# Point mutations in a minibinder against a YtkA-like domain-containing protein

Target, a YtkA-like domain-containing protein from Anaerobacillus: MRKFNLFMTFFIMVMVVTGCSTSNPPAEVQVTFLDDGQTISTNDFHTYTVQIKNKDGLALDVESVYMFMNMKMMNHPIEGTMNKVDTGLYEIDLPLAMSGDWYVDVSVTYKGETIVYEDFSITAEGPKQMEWMKGFNKDHK

Starting binder, 72 residues: SRRRIRRFFRNLRRSQRRHREYVRRRLRRIRRLARRGELSPEEVREEYEEVREIIRMNIRFNIEQLIDVLED

Here is the predicted structure of the unmutated complex.
């Protein structure tokens, strides 16, 4: 009885391994968040800019670019789909809820694959904006 | 909807991890400065109260966001 179970388990494992050969190609996309490390006022919406290039440093159009921002201190997600304004150049106007350290994620969809770039940050300075304390999603007006 | 609820909790888990890291770093800084004599006892109490307020606000806004997700 146990020998049949071991054979079926081994056979299933072999089939699963052979089915997992799909590789994600190396990232051909270079993402630059032009506002990275900047101090941004909470007094008004700010225009954030992302530049996308191929591995050769040439401007590259992608399927979509999504920005997600949140505080390290507490949860005020500020997010939306960026608009293409030129080849490989994407912008979005977003508010900030309060002063402090914010992390910024840029999600890029290219050739049907989505990659999240998580190494970006900004510093917010200025008054609390109570209307944005629950977050803001520009795609969900 | 179940999809929006799942997204909310996925984002909340990441946010709470970052929040805990922030709180830990803030508490380490307070202890370091107090040990070095760079904060008075009253300044230490004020720093700890500020950390407590940050925790309270985080809980409040997480609950408010969850209610919004559930009502939609």
């Amino acid at each position: 009885m146990r020998k049949f179970n071991l054979f079926m388990t081994f056979f299933i494992m072999v089939m699963v391994v052979t089915g997992c050969s799909t590789s994600n190609p190396p990232a051909e996309v270079q993402v630059t968040f032009l506002d990275d490390g900047q101090t941004i006022s909470t007094n008004d919406f700010h225009t954030y800019t992302v530049q996308i290039k191929n591995k050769d440093g040439l401007a590259l159009d992608v399927e979509s670019v999504y920005m997600f921002m949140n505080m390290k201190m507490m949860n005020h997600p500020i997010e939306g789909t960026m608009n293409k304004v030129d080849t490989g150049l994407y912008e979005i106007d977003l508010p900030l809820a309060m002063s402090g350290d914010w992390y910024v994620d840029v999600s890029v969809t290219y050739k049907g694959e989505t990659i999240v770039y998580e190494d970006f940050s900004i510093t917010a300075e200025g008054p609390k904006q109570m209307e944005w304390m629950k977050g803001f999603n520009k795609d969900h007006k | 909807s179940r999809r929006r609820i799942r997204r909310f909790f996925r984002n909340l888990r990441r946010s709470q991890r970052r929040h805990r890291e922030y709180v830990r770093r803030r508490l380490r800084r307070i202890r370091r400065l107090a040990r070095r004599g760079e904060l008075s006892p009253e300044e230490v109490r004020e720093e700890y109260e500020e950390v407590r307020e940050i925790i309270r606000m985080n809980i409040r806004f997480n609950i408010e966001q969850l209610i919004d997700v559930l009502e939609d």

The site centred on the target loop from K72 to P77, with strand residues F68, Y103 and D105 and loop residues M133 and K134 also taking part. Binder helix 1 met the strands and the central loop, while helix 2 met that loop, M133 and K134.

All structures and outcomes described here were computed from models of the interface, not measured. Each candidate carried one binder mutation and was compared with the reference, the best design up to that point, initially the starting binder.

1. R14Y replaced a helix 1 arginine that lay against target Y103 and formed a salt bridge with target D105. The candidate ranked far worse and could not be placed reliably on the target. Tyrosine can pack against another ring but has no positive charge, so losing the pairing with D105 was a likely cause.

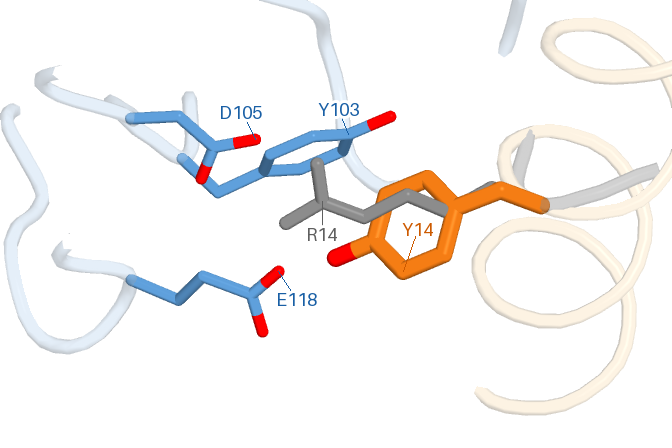
R14Y overlaid on the reference pose, with the old side chain in gray, the new one in orange and target Y103, D105 and E118 in blue. These views use one predicted model apiece and draw its polar contacts as dashes; the text counts only contacts that most of the models share.

2. S15Q lengthened a small helix 1 residue that rested on target N75. The modelled interaction got weaker, and the binding geometry became uncertain. Serine takes up little room, and the space beside the target loop may have been too tight for a larger side chain.

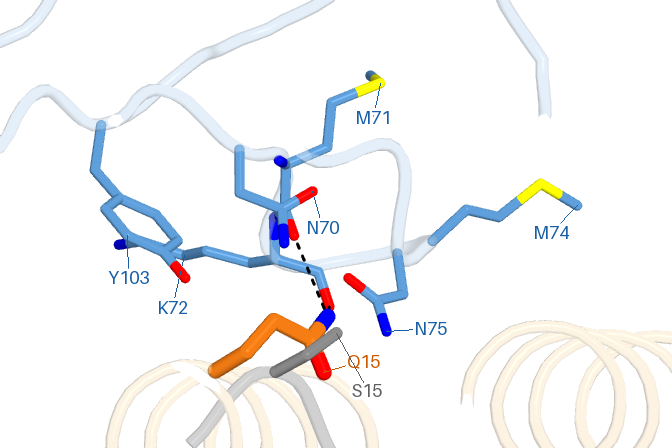
S15Q with target N70, M74, N75 and Y103 among the surrounding residues.

3. Y22L put leucine in place of the helix 1 tyrosine that contacted target M73. This candidate was expected to be a much weaker binder, and no dependable arrangement of the complex emerged. Methionine often packs well against aromatic rings, and leucine, although hydrophobic, probably could not supply the same broad face.

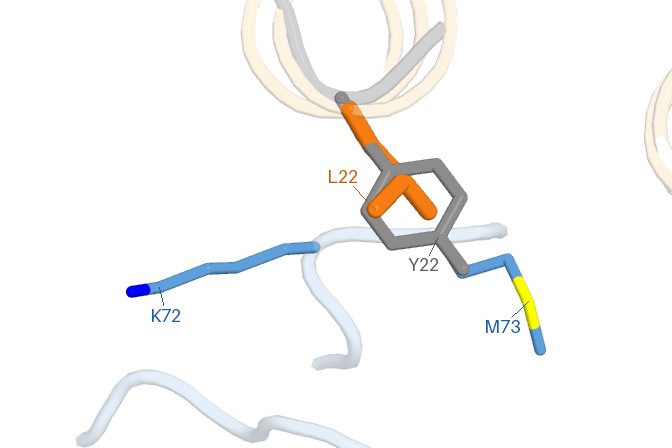
Y22L superimposed on the reference pose, beside target K72 and M73.

4. R14V exchanged the arginine touching target Y103 and D105 for a short, branched residue. The ranking fell sharply, and the new contacts could not be established. Valine has neither the reach nor the charge of arginine and is less suited to a helix, any of which could have contributed.

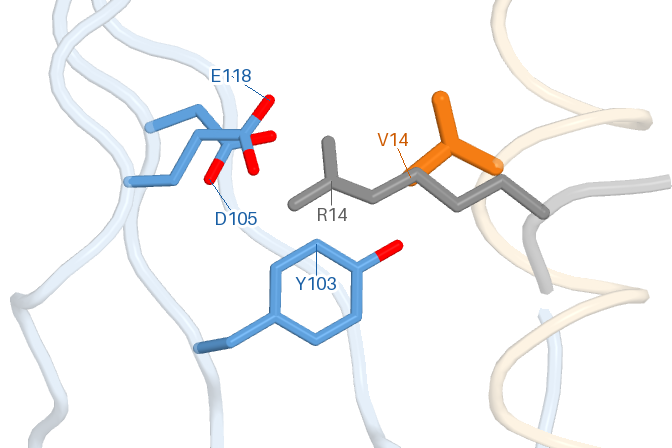
R14V near target Y103, D105 and E118.

5. S15T added a methyl group to the serine next to target N75 while keeping a hydroxyl. The modelled interaction became much weaker, with no trustworthy placement of the binder. Taken with S15Q, this suggested that polarity alone was insufficient, and that branching close to the backbone was especially hard to accommodate.

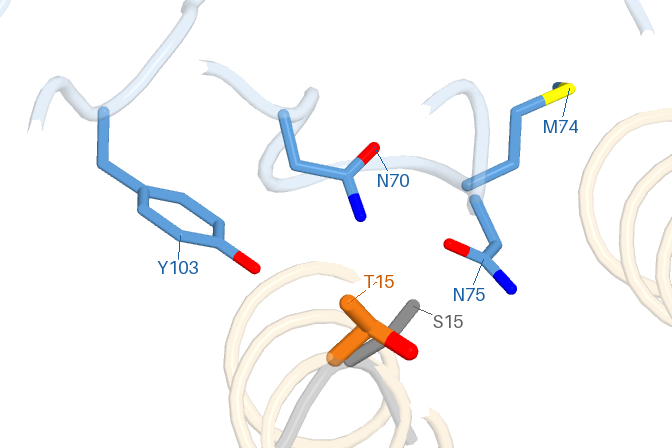
S15T laid onto the reference pose, with target N70, M74, N75 and Y103.

6. I54T altered a helix 2 isoleucine that packed against target M73. The candidate ranked worse, and its position on the target was unresolved. Threonine keeps the branched shape but is smaller and more polar, so it probably made a poorer partner for the methionine.

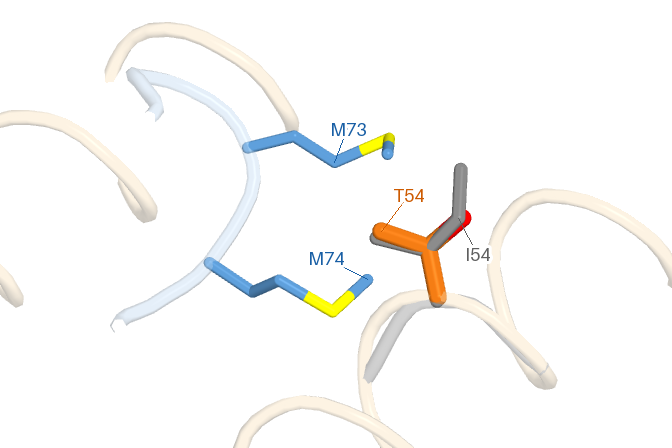
I54T overlaid on the reference pose, next to target M73 and M74.

7. R14E reversed the charge of the residue that lay on target Y103 and paired with target D105. A much weaker binder was predicted, without a well-defined complex. Glutamate would be expected to repel D105. Aromatic, aliphatic and acidic replacements had all fared badly, pointing to a need for arginine's positive charge, perhaps together with its length.

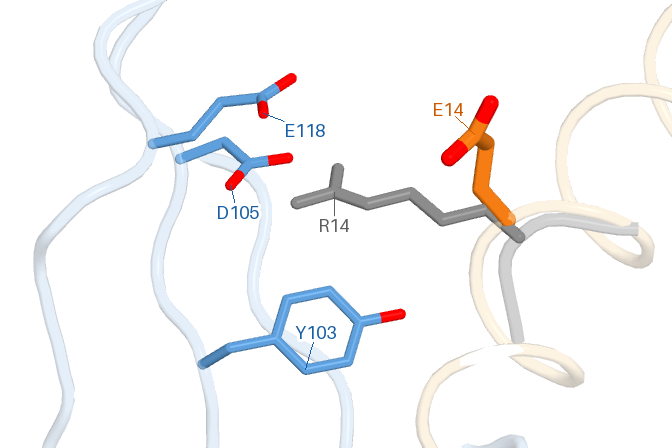
R14E placed on the reference pose, with target Y103, D105 and E118.

8. H19W enlarged the helix 1 histidine that hydrogen-bonded to the backbone of target M73. It ranked far worse and gave no reliable set of contacts. Tryptophan can also donate a hydrogen bond, but its larger ring system may have been unable to present the donor in the same place.

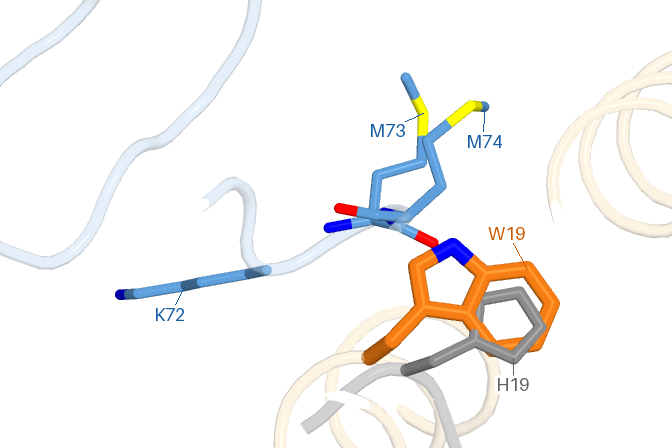
H19W superimposed on the reference pose, alongside target K72, M73 and M74.

9. H19N substituted a small amide for the same histidine, the partner of the target M73 backbone. The modelled interaction weakened greatly, and the binder's placement was in doubt. Asparagine can sometimes mimic histidine's hydrogen bonding, but here it may have fallen short of the backbone or lacked the ring's shape.

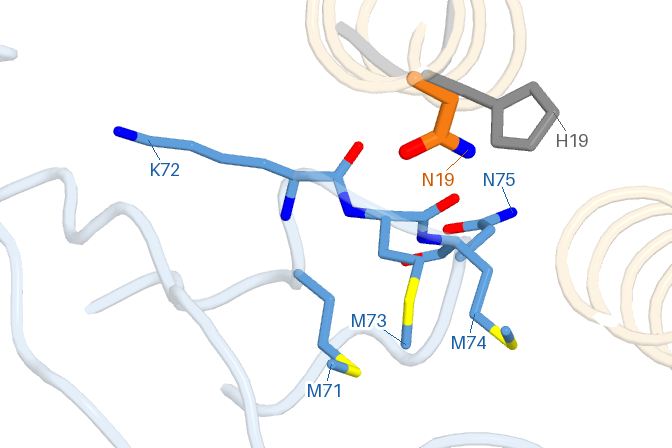
H19N overlaid on the reference pose, with target residues M71 through N75.

10. H19F swapped the histidine ring bonded to the target M73 backbone for a nonpolar ring. The candidate was expected to be a weaker binder, and its contacts remained uncertain. Phenylalanine cannot form that hydrogen bond. Its smaller penalty relative to tryptophan and asparagine suggested that a ring of similar size preserved part of the fit.

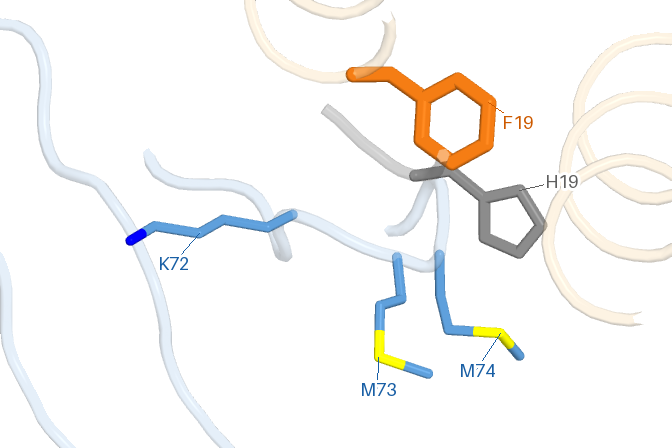
H19F beside target K72, M73 and M74.

11. F61L reduced a helix 2 phenylalanine that touched target M74, H76 and M133. This candidate ranked better and replaced the starting binder as the reference. L61 packed against M74 and M133, and binder N58 gained a hydrogen bond to the backbone of target N75. The more compact side chain may have let helix 2 settle more comfortably against the loop.

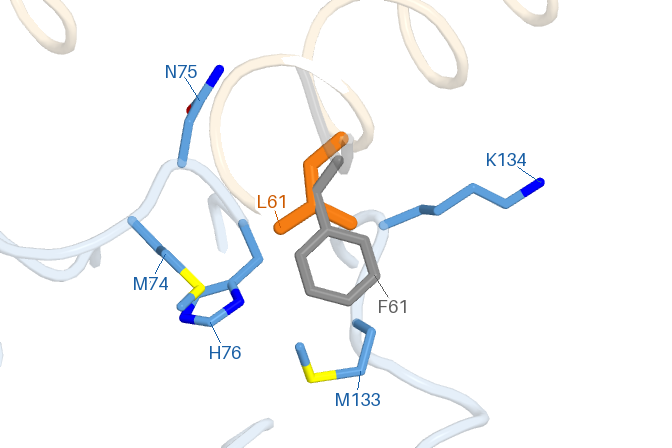
F61L among target M74, N75, H76, M133 and K134.

12. V44A trimmed a helix 2 valine that had no consistent contact with the target. The ranking was essentially unchanged, and the mutation was not retained. Alanine likewise made no regular contact, as would be expected for a position away from the interface.

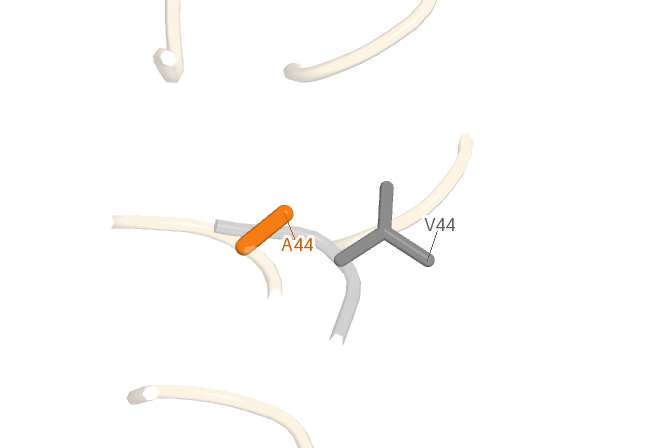
V44A, with no target residue near enough to be drawn.

13. R18Y introduced tyrosine at a helix 1 position where arginine lay against target K72 and Y103 in the reference. The modelled interaction got stronger, making F61L/R18Y the reference. Y18 kept the same partners, while binder E64 lost its contact with target K134. The contacts did not explain the gain, though a neutral ring could pack here without bringing a positive charge close to K72.

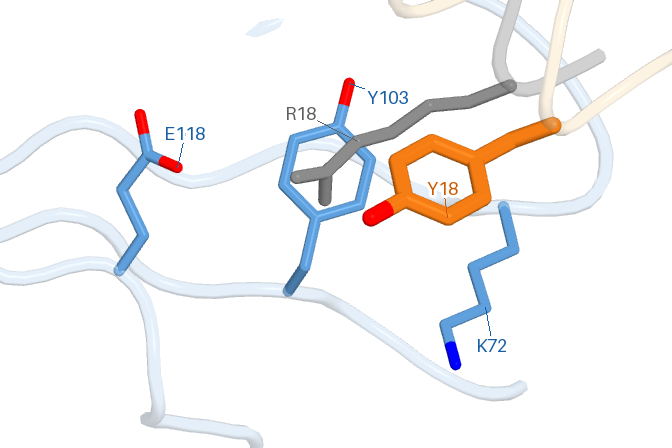
R18Y with target K72, Y103 and E118.

14. L12F placed an aromatic ring on helix 1 where leucine only grazed target N75. The candidate was expected to bind about as well as the reference, which was kept. The contact of binder F12 with N75 was just as marginal, so the extra hydrophobic bulk apparently added little.

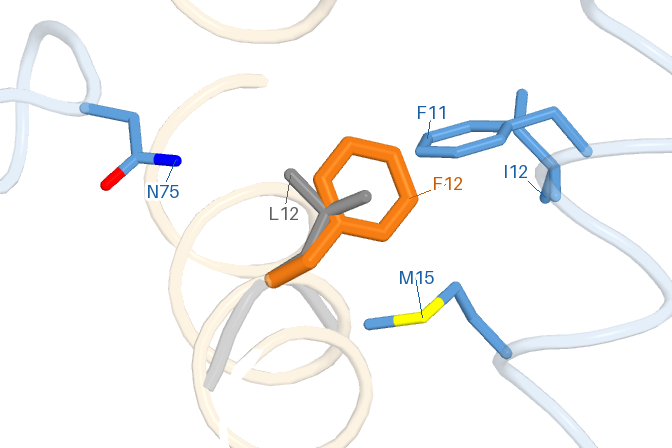
L12F with the previous binder laid onto the new pose, showing target F11, I12, M15 and N75.

15. L61M replaced the helix 2 leucine, which in the current reference contacted target M74, H76 and K134. It ranked far worse. M61 lay against target M133 and K134, no longer against M74 or H76, and binder E64 regained its K134 contact. The longer, flexible chain may have fitted beside the central loop less well than compact, branched leucine.

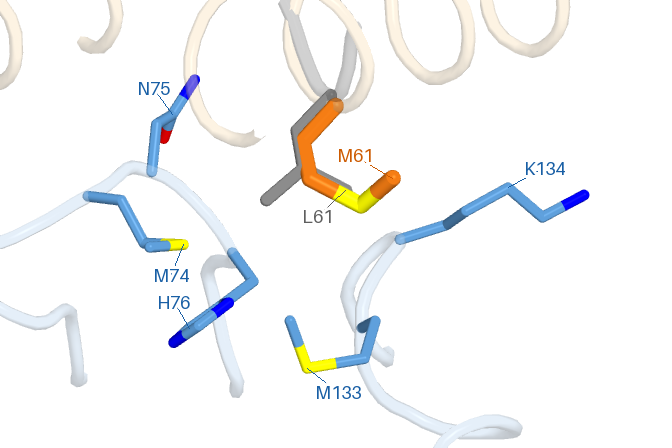
L61M surrounded by target M74, N75, H76, M133 and K134.

16. L12D put a short acidic residue in place of the leucine that lightly brushed target N75. The modelled interaction became far weaker, and no binding mode could be assigned with confidence. So slight a contact hardly accounted for the loss. Since phenylalanine was tolerated, aspartate may have destabilised the helix or brought charge into a setting that needed a nonpolar group.

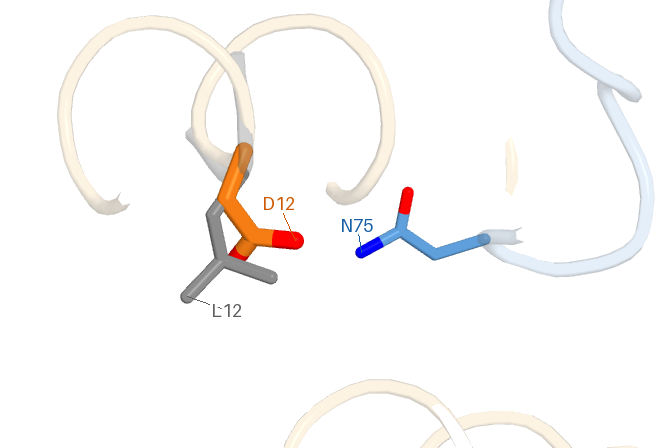
L12D overlaid on the reference pose, near target N75.

17. Q65M exchanged a helix 2 glutamine, hydrogen-bonded to the backbone and side chain of target N75, for methionine. The candidate was expected to be a stronger binder, and F61L/R18Y/Q65M became the reference. M65 packed against target N75 and K134. Elsewhere, binder R14 lost a salt bridge to target E118, binder N58 its bond to the N75 backbone, and binder L61 its contact with target M74. Nonpolar packing, without the cost of stripping water from an amide, may have outweighed these losses.

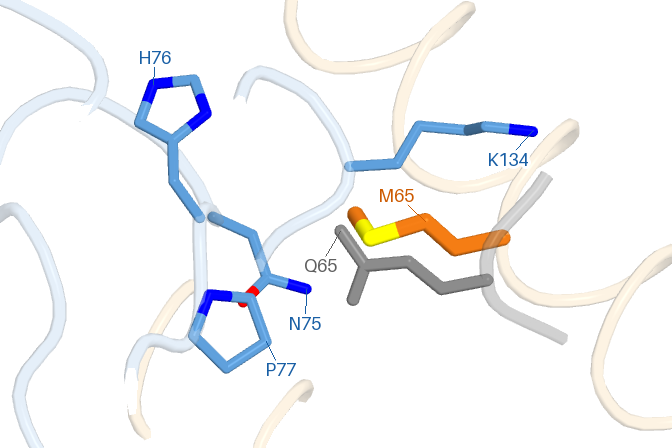
Q65M next to target N75, H76, P77 and K134.

18. I54K introduced a long, positively charged residue where isoleucine rested on target M73. The candidate ranked far below the reference. K54 made only a glancing contact with target M74, and the packing against M73 was gone. Together with I54T, this suggested that the methionine needed a hydrophobic partner, with charge more costly than mild polarity.

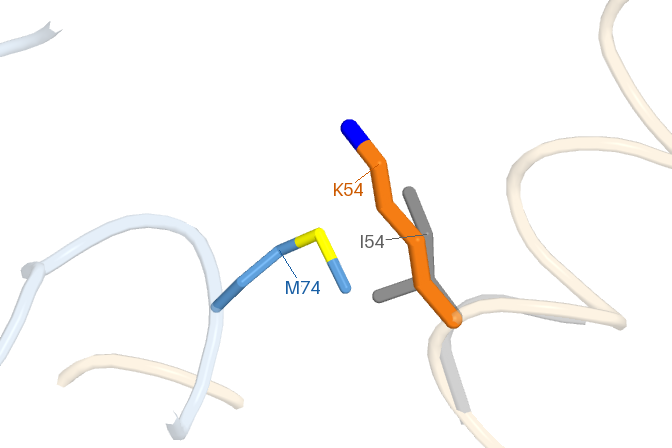
I54K with the previous binder superimposed on the new pose, beside target M74.

19. N62L replaced the helix 2 asparagine that hydrogen-bonded to target N75 with a nonpolar residue of similar size. The modelled interaction got much weaker, the complex was poorly defined, and the reference stood. Leucine probably left the N75 amide short of a partner, which may have mattered more once binder Q65 was gone.

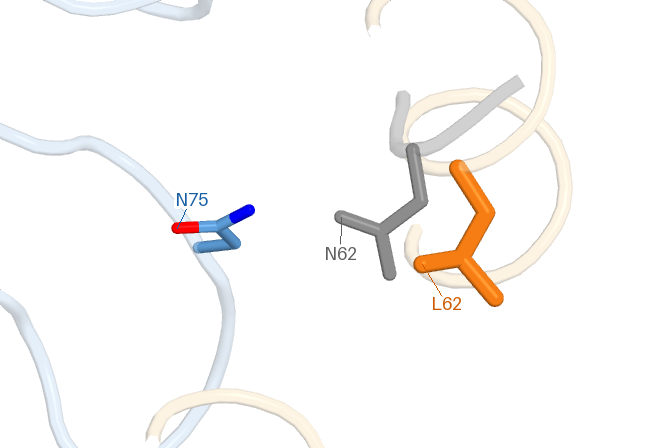
N62L laid onto the reference pose, with target N75.

The best design was F61L/R18Y/Q65M. It ranked far better than the starting binder, and its interface was predicted with confidence.

Final sequence: SRRRIRRFFRNLRRSQRYHREYVRRRLRRIRRLARRGELSPEEVREEYEEVREIIRMNIRLNIEMLIDVLED

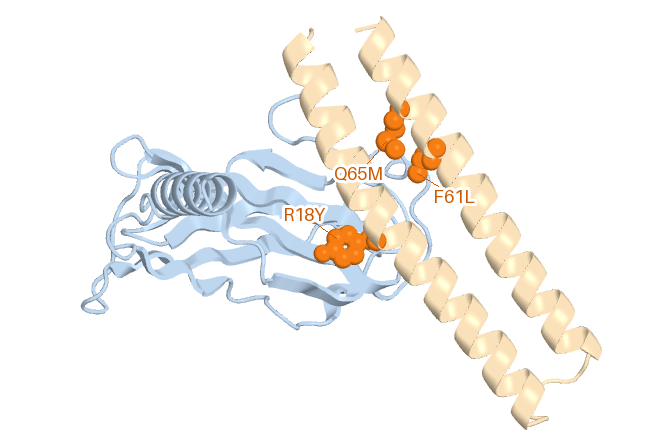
The final complex, with the target in pale blue, the binder in pale orange and the side chains of binder Y18, L61 and M65 as orange spheres.

Overall, the predictions favored a binder that covered target M73 and M74 with hydrophobic surface while keeping specific polar partners around them. On helix 1, this meant arginine at 14 for target D105 and Y103, a small serine at 15 beside target N75, histidine at 19 for the M73 backbone and an aromatic tyrosine at 22 against M73. At 18, tyrosine was preferred to arginine next to target K72 and Y103.

On helix 2, the models favored hydrophobic isoleucine at 54, compact leucine at 61, hydrogen-bonding asparagine at 62 for target N75, and methionine at 65 against target N75 and K134. Binder N11 on target F68, binder M57 and N58 on target M74, and the salt bridge from binder D68 to K134 completed the interface, although these positions were not varied.

The predictions argued against removing the positive charge at binder position 14, enlarging 15, replacing the rings at 19 and 22, or using methionine at 61. They also disfavored an acid at 12, polar or charged residues at 54 and a nonpolar residue at 62.